# Designing a minibinder for the fumarate and nitrate reduction regulatory protein

The target is the fumarate and nitrate reduction regulatory protein from Hyphomicrobiales.

Target sequence: MLGTRSVIERLAQFLLNIGELYGDADGERIVVRRTITHGQIASMVGATRQWVTMKLDGFRKSGIISVTRQAIVIEKPDLLQTIVGREFDG

Starting binder: SEELEKEYDELTEELKALKEKIKNGFDKLDDLEEKLRILEAAETDDDEAIKEAIKETKKQIKATEKELKKLSKAYDKVSKKRMKVKRALQ

Co-folded model of the target and the binder:
Amino acid sequence: MLGTRSVIERLAQFLLNIGELYGDADGERIVVRRTITHGQIASMVGATRQWVTMKLDGFRKSGIISVTRQAIVIEKPDLLQTIVGREFDG
Amino acid sequence: SEELEKEYDELTEELKALKEKIKNGFDKLDDLEEKLRILEAAETDDDEAIKEAIKETKKQIKATEKELKKLSKAYDKVSKKRMKVKRALQ
């Protein structure tokens, strides 16, 4: 079960999981009103804090997520699912 | 509504192509970011070739991020169009 799933896939899955557990749907996007540090995310996905910061910045610049002081917003959950390595939404 | 079913299928293929391009773009970004990490670890004050490679790699990272943003916006537009067609079929 501990496969070769990449760290970026684990980060994307982590975001989807907190979206499912703590998120509020807002149209197509999911609003997670929770302050989670990059260090905490790094511990949970098994990566360095610097790696998490860099990959989250990539997601933010591409418009897949946005971040405020109070929330992480998953703007495009379908694209995050694609990064996890799922085939396609049907 | 045979025409609507055909349009839905065409939009589905377009989304599949966009998802593949987006996944490939994040893979490229990951490769470039690893290349940058290696170059920065090897950088010395005396090595103009490594300094130039760092500059070029950063330029490629920015270009890839810009392309991913463009692809993500295109994905969203096509996805919304397909959703409208799906609702018209129901």

All structures and shifts in binding here come from computation, not experiment.

## 1. Glu33Arg and Asp76Gly

What happens when Glu33Arg and Asp76Gly remove an acid from each of the binder's helices?

Result: Predicted affinity falls sharply. Originally, Glu33 touches target Met54 and forms a salt bridge with target Lys55, while Asp76 rests against target Lys76. The mutant cannot be placed reliably. Arginine may repel Lys55 and glycine may loosen the second helix, but their effects cannot be separated.

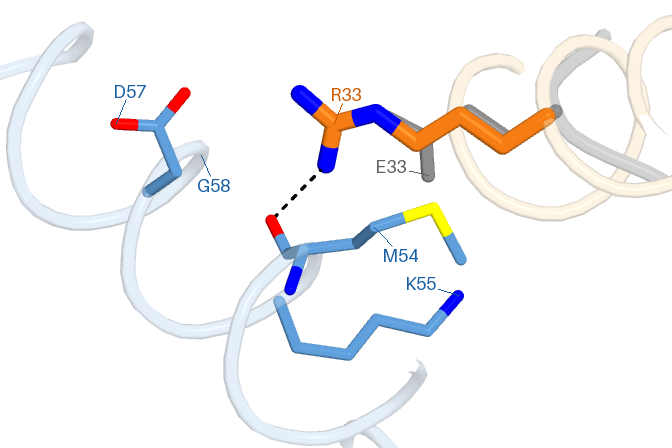
Glu33Arg near target Met54 and Lys55, with the old side chain gray, the new one orange and target residues blue. In every panel, a dashed line is a polar contact in that particular model; the description keeps to bonds found in a majority of the models.

## 2. Lys19Glu and Asp76Ile

How does the starting design respond to Lys19Glu together with Asp76Ile?

Result: The pair is far inferior by the score. Lys19, on the first helix, lies against target Thr82, and Asp76 against target Lys76. With no dependable model of the new complex, neither mutation can be singled out.

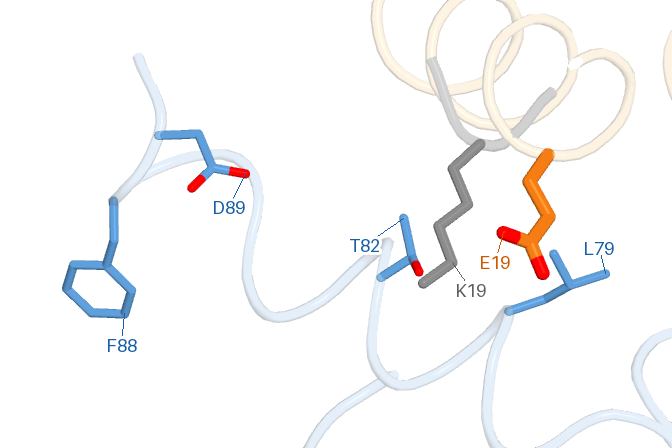
Lys19Glu beside target Leu79, Thr82, Phe88 and Asp89.

## 3. Tyr75Trp

What does Tyr75Trp, a larger ring on the second helix, do?

Result: It is predicted to diminish binding. Tyr75 sits against target Asp78 and Leu79. Tryptophan's placement is uncertain, but its bulk or lack of a hydroxyl may suit this spot poorly.

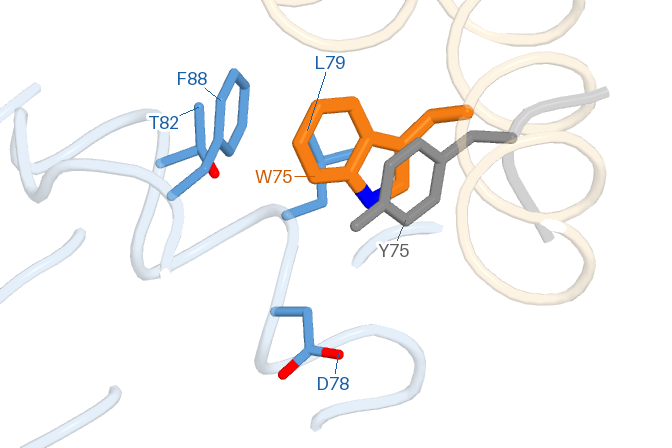
Tyr75Trp with target Asp78, Leu79, Thr82 and Phe88.

## 4. Asp30Ser

What if Asp30Ser puts a small, neutral side chain on the first helix?

Result: Predicted affinity falls steeply. Asp30 forms a salt bridge with target Lys55, which serine cannot reproduce. That loss may matter in this particular sequence, though there is no trustworthy bound structure to confirm it.

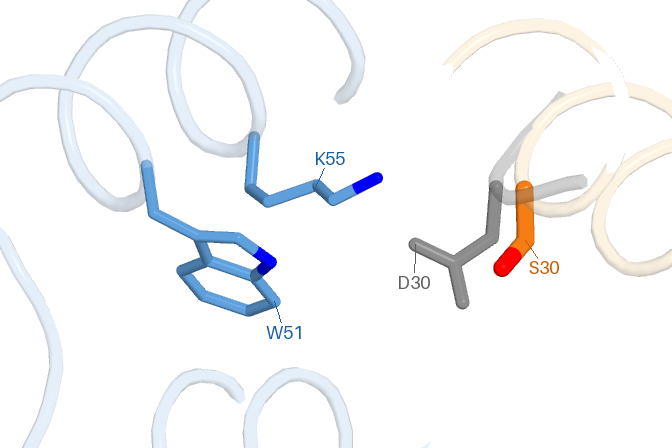
Asp30Ser laid onto the earlier design's pose, near target Trp51 and Lys55.

## 5. Glu65Lys

Does reversing a charge on the second helix with Glu65Lys matter?

Result: Predicted affinity is about the same. Glu65 pairs with target Lys61 but lies near the similarly charged target Asp57. Lysine pairs with Asp57 instead, apparently an even trade. The starting sequence remains the best design so far.

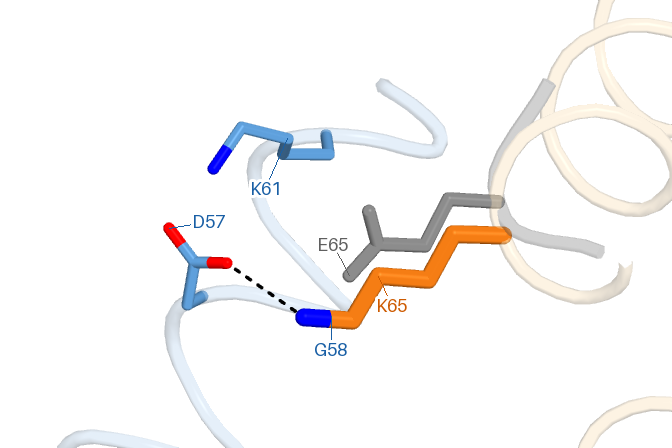
Glu65Lys with target Asp57, Gly58 and Lys61.

## 6. Arg37Phe

What comes of exchanging a charge for an aromatic ring on the first helix, with Arg37Phe?

Result: The mutation is predicted to boost binding and is carried forward. Arg37 has no stable partner, whereas phenylalanine settles against target Trp51. Covering part of that large ring plausibly accounts for the gain.

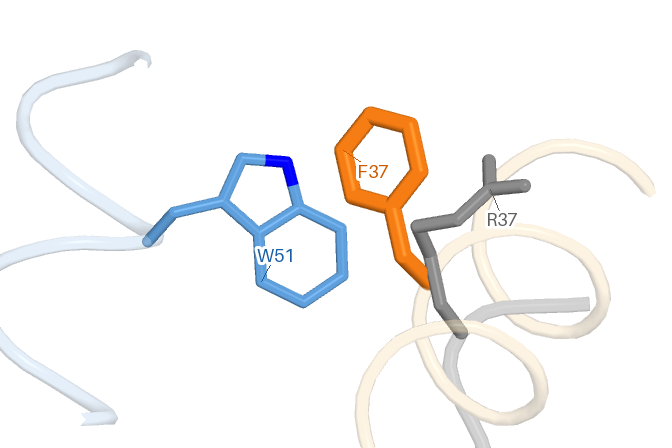
Arg37Phe beside target Trp51.

## 7. Phe37Ser

How does the much smaller side chain of Phe37Ser compare?

Result: The designs are roughly level by the score. Serine also contacts target Trp51, which suggests that this position does not require an aromatic ring. Phe37 stays.

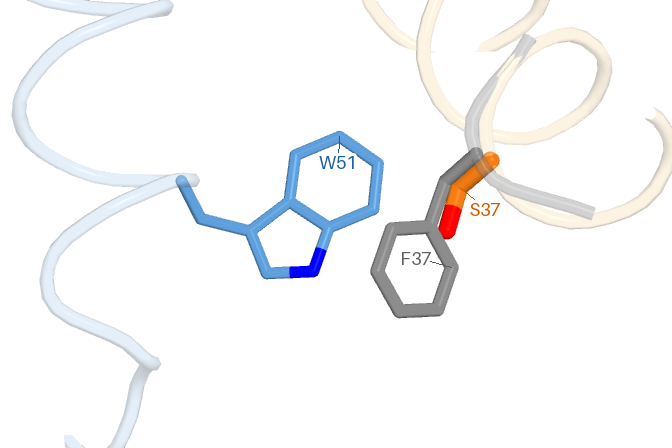
Phe37Ser beside target Trp51.

## 8. Phe37Arg and Ser72Glu

What follows when Phe37Arg restores arginine and Ser72Glu adds an acid to the second helix?

Result: Predicted affinity falls a long way. Beforehand, Phe37 touches target Trp51, and Ser72 hydrogen-bonds to target Lys76 and the backbone of target Ser62. No reliable arrangement emerges afterward. Undoing the earlier gain probably costs something, and glutamate may be too long for serine's niche, but the shares are unknown.

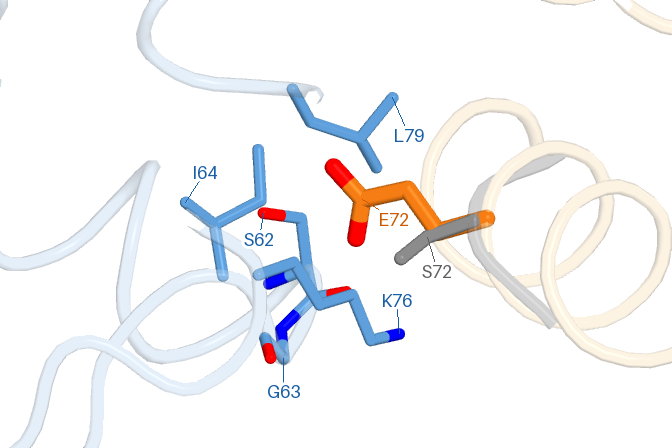
Ser72Glu laid onto the earlier design's pose, near target Ser62, Ile64 and Lys76.

## 9. Glu34Gln

What is the effect of neutralizing a first-helix acid with Glu34Gln?

Result: Predicted binding hardly changes, and Glu34 is retained. Both side chains lie against target Trp51, so the charge seems dispensable here. Binder Asp30 also loses its contact with target Ile8, at no evident cost.

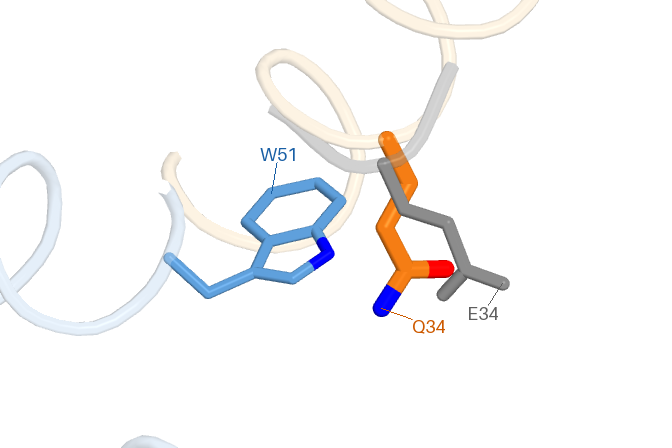
Glu34Gln next to target Trp51.

## 10. Glu65Trp

How does a large aromatic group fare at position 65, with Glu65Trp?

Result: This design is far inferior by the score. Tryptophan cannot form a salt bridge with target Lys61 or Asp57, as glutamate and lysine respectively do. Lost pairing or added bulk could be responsible, although the mutant's position on the target is unresolved.

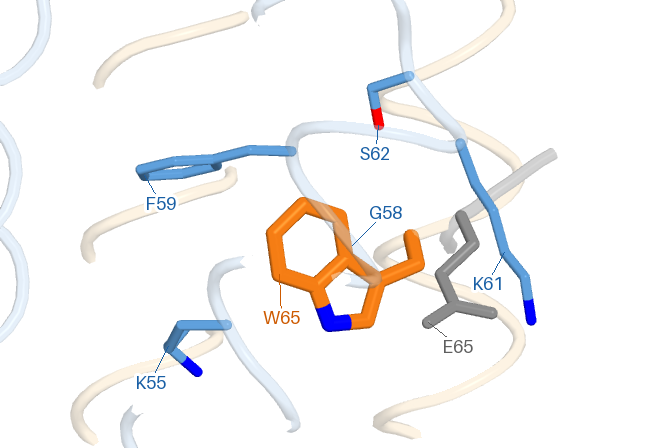
Glu65Trp among target Lys55, Gly58, Phe59, Lys61 and Ser62.

## 11. Phe37Tyr

Does adding a hydroxyl through Phe37Tyr make a difference?

Result: Predicted affinity holds about steady, so Phe37 remains. Tyrosine meets target Trp51, as phenylalanine and serine do, consistent with the contact mattering more than the residue that supplies it.

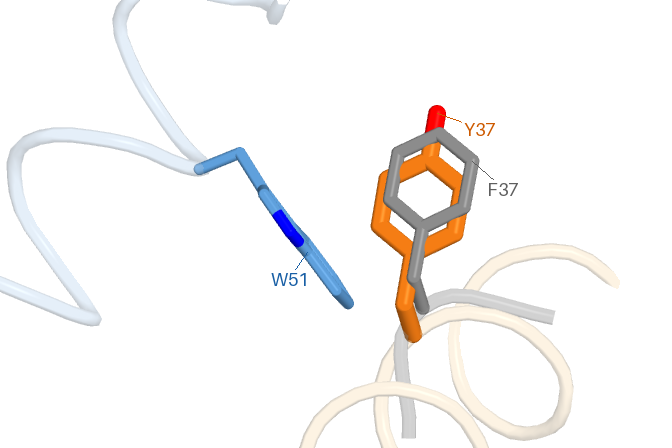
Phe37Tyr beside target Trp51.

## 12. Ala42Lys and Met83Arg

What happens when Ala42Lys and Met83Arg add a positive charge to each helix?

Result: Predicted affinity rises, and both mutations join the best design so far. Met83 only grazes target Glu28, whereas arginine forms a salt bridge with it. Position 42 has no lasting target contact before or after, and binder Tyr75 loses a hydrogen bond to target Asp78. The new bridge is a plausible explanation, but neither mutation is tested alone.

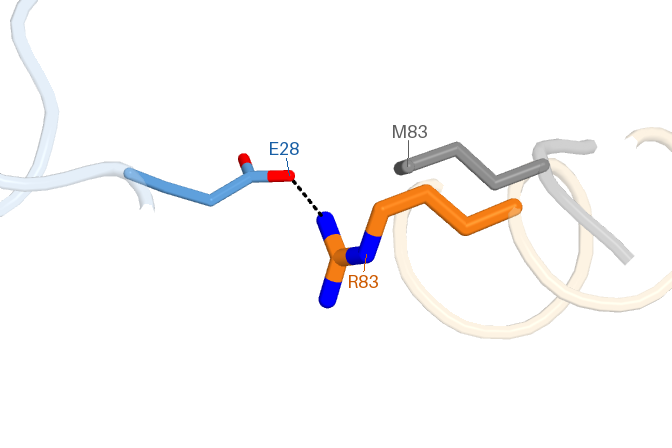
Met83Arg with target Glu28.

## 13. Phe26Leu

What does Phe26Leu, a smaller hydrophobic residue on the first helix, change?

Result: It is predicted to diminish binding greatly. Phe26 nestles among target Ile8, Phe59, Ile64 and Ile83. The leucine design has no well-defined binding mode, perhaps because it cannot fill this hydrophobic patch as the ring does.

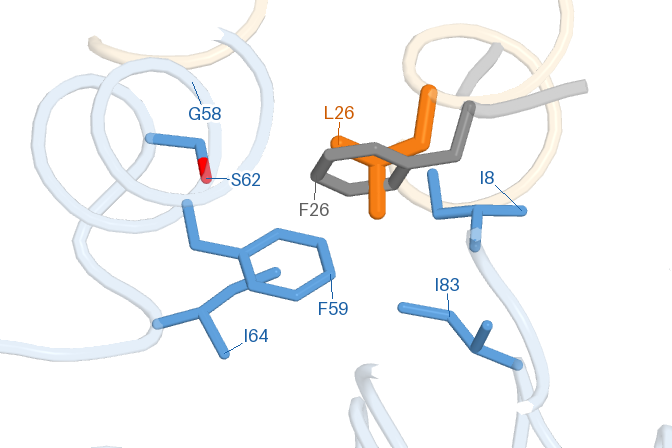
Phe26Leu amid target Ile8, Phe59, Ile64 and Ile83.

## 14. Asp30Ser

How does Asp30Ser behave in a binder that now carries Phe37, Lys42 and Arg83?

Result: Predicted affinity rises sharply, and serine is kept. Asp30 touches target Ile8 and pairs with target Lys55. Ser30 instead hydrogen-bonds to the target's Thr4 and Lys55 and to the backbone of its Thr4 and Arg5. It also rests against Arg5, and its own backbone bonds to Thr4. Elsewhere, binder Asp27 gains a contact with target Arg5, binder Asp31 forms a salt bridge with that arginine, and binder Tyr75 regains its hydrogen bond to target Asp78.

The small side chain may let the target's N-terminal stretch draw close. The same mutation has the opposite effect in design 4, so the surrounding sequence matters, though the contacts do not reveal which intervening mutation is responsible.

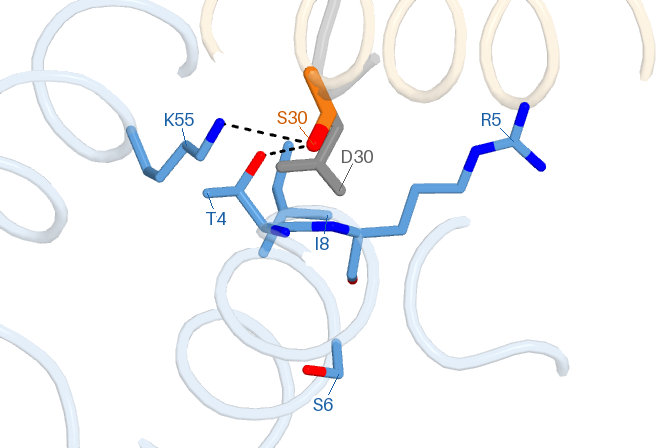
Asp30Ser with target Thr4, Arg5, Ile8 and Lys55.

## 15. Glu33Gln and Glu65Asn

What if Glu33Gln and Glu65Asn replace two acids with amides?

Result: By the score, this design is far inferior. Gln33 still touches target Met54, but the salt bridge to target Lys55 becomes a hydrogen bond. Asn65 gives up the bridge to target Lys61 and merely brushes that residue and Gly58. Binder Glu34 gains contact with target Trp51, while binder Ser30 loses hydrogen bonds to target Thr4 and binder Asp27 leaves target Arg5. Weaker charge pairing may unsettle the wider interface, through either mutation or both.

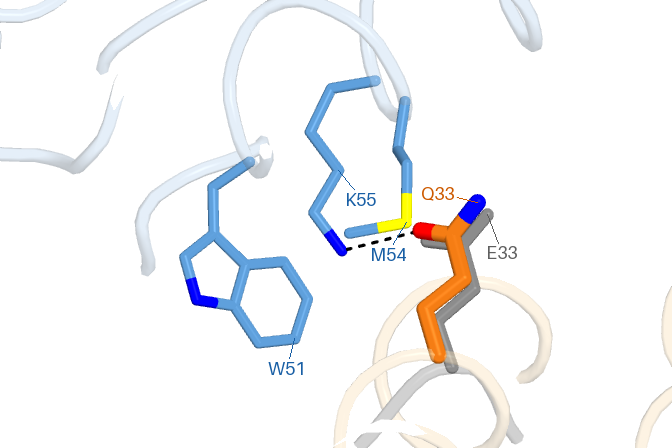
Glu33Gln near target Trp51, Met54 and Lys55.

## 16. Leu68Ile

Does moving a side-chain branch on the second helix with Leu68Ile have an effect?

Result: Predicted affinity falls steeply. Leu68 makes only glancing contact with target Ser62, and the mutant cannot be positioned with confidence. The contacts do not explain so large a loss.

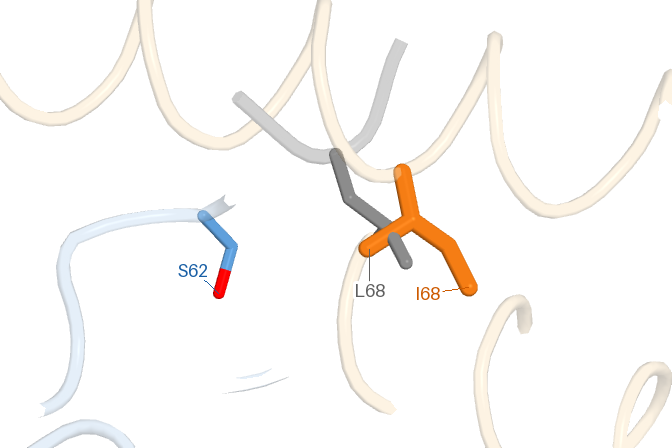
Leu68Ile beside target Ser62.

## 17. Asp27Leu

What does a hydrophobic replacement on the first helix, Asp27Leu, bring?

Result: Predicted binding is essentially unchanged, and Asp27 stays. Both residues lean on target Arg5. Leucine removes a negative charge near target Glu9, but that brings no apparent net benefit.

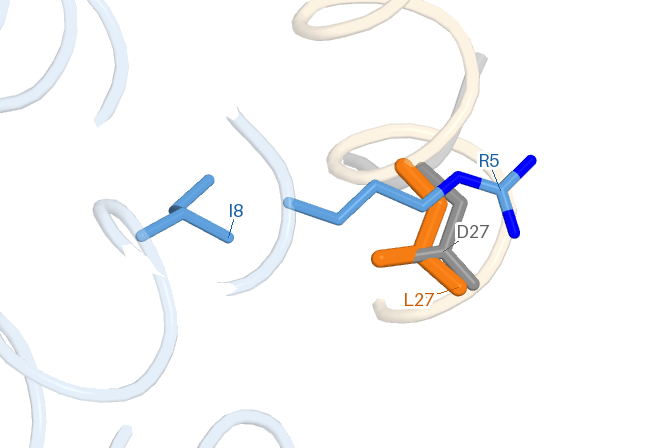
Asp27Leu with target Arg5 and Ile8.

## The best design overall

Design 14 is the best overall and is far superior to the start by the score. It carries Asp30Ser, Arg37Phe, Ala42Lys and Met83Arg, and its interface is modelled with confidence.

Final binder: SEELEKEYDELTEELKALKEKIKNGFDKLSDLEEKLFILEAKETDDDEAIKEAIKETKKQIKATEKELKKLSKAYDKVSKKRRKVKRALQ

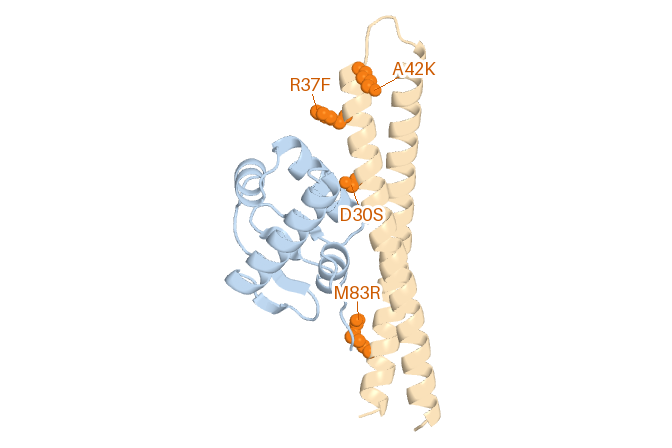
The whole final complex, with the target pale blue, the binder pale orange and side chains that differ from the start as orange spheres.

## What this target wants from a binder

The predictions favor a hydrophobic center surrounded by polar contacts. Binder Phe26 fills the patch around target Ile8, Phe59, Ile64 and Ile83, while binder Ile22 and Tyr75 cover target Leu79. Binder position 37 does best when it touches target Trp51, whether with phenylalanine, tyrosine or serine.

Around that center, the favored binder offers Glu33 to target Lys55 and a charge at position 65, either glutamate for target Lys61 or lysine for target Asp57. Its small, polar Ser72 bonds to target Ser62 and Lys76, and its Arg83, introduced alongside Lys42, pairs with target Glu28. Binder Ser30 engages target Thr4 and Arg5, but is favored only in the later sequence, which makes a case for retesting mutations as a design changes.

In the binder, the predictions argue against leucine at 26, tryptophan at 65 or 75, and isoleucine at 68. They also disfavor removing the acids at 33 and 76 or placing glutamate at 19 or 72, though that evidence comes only from paired mutations.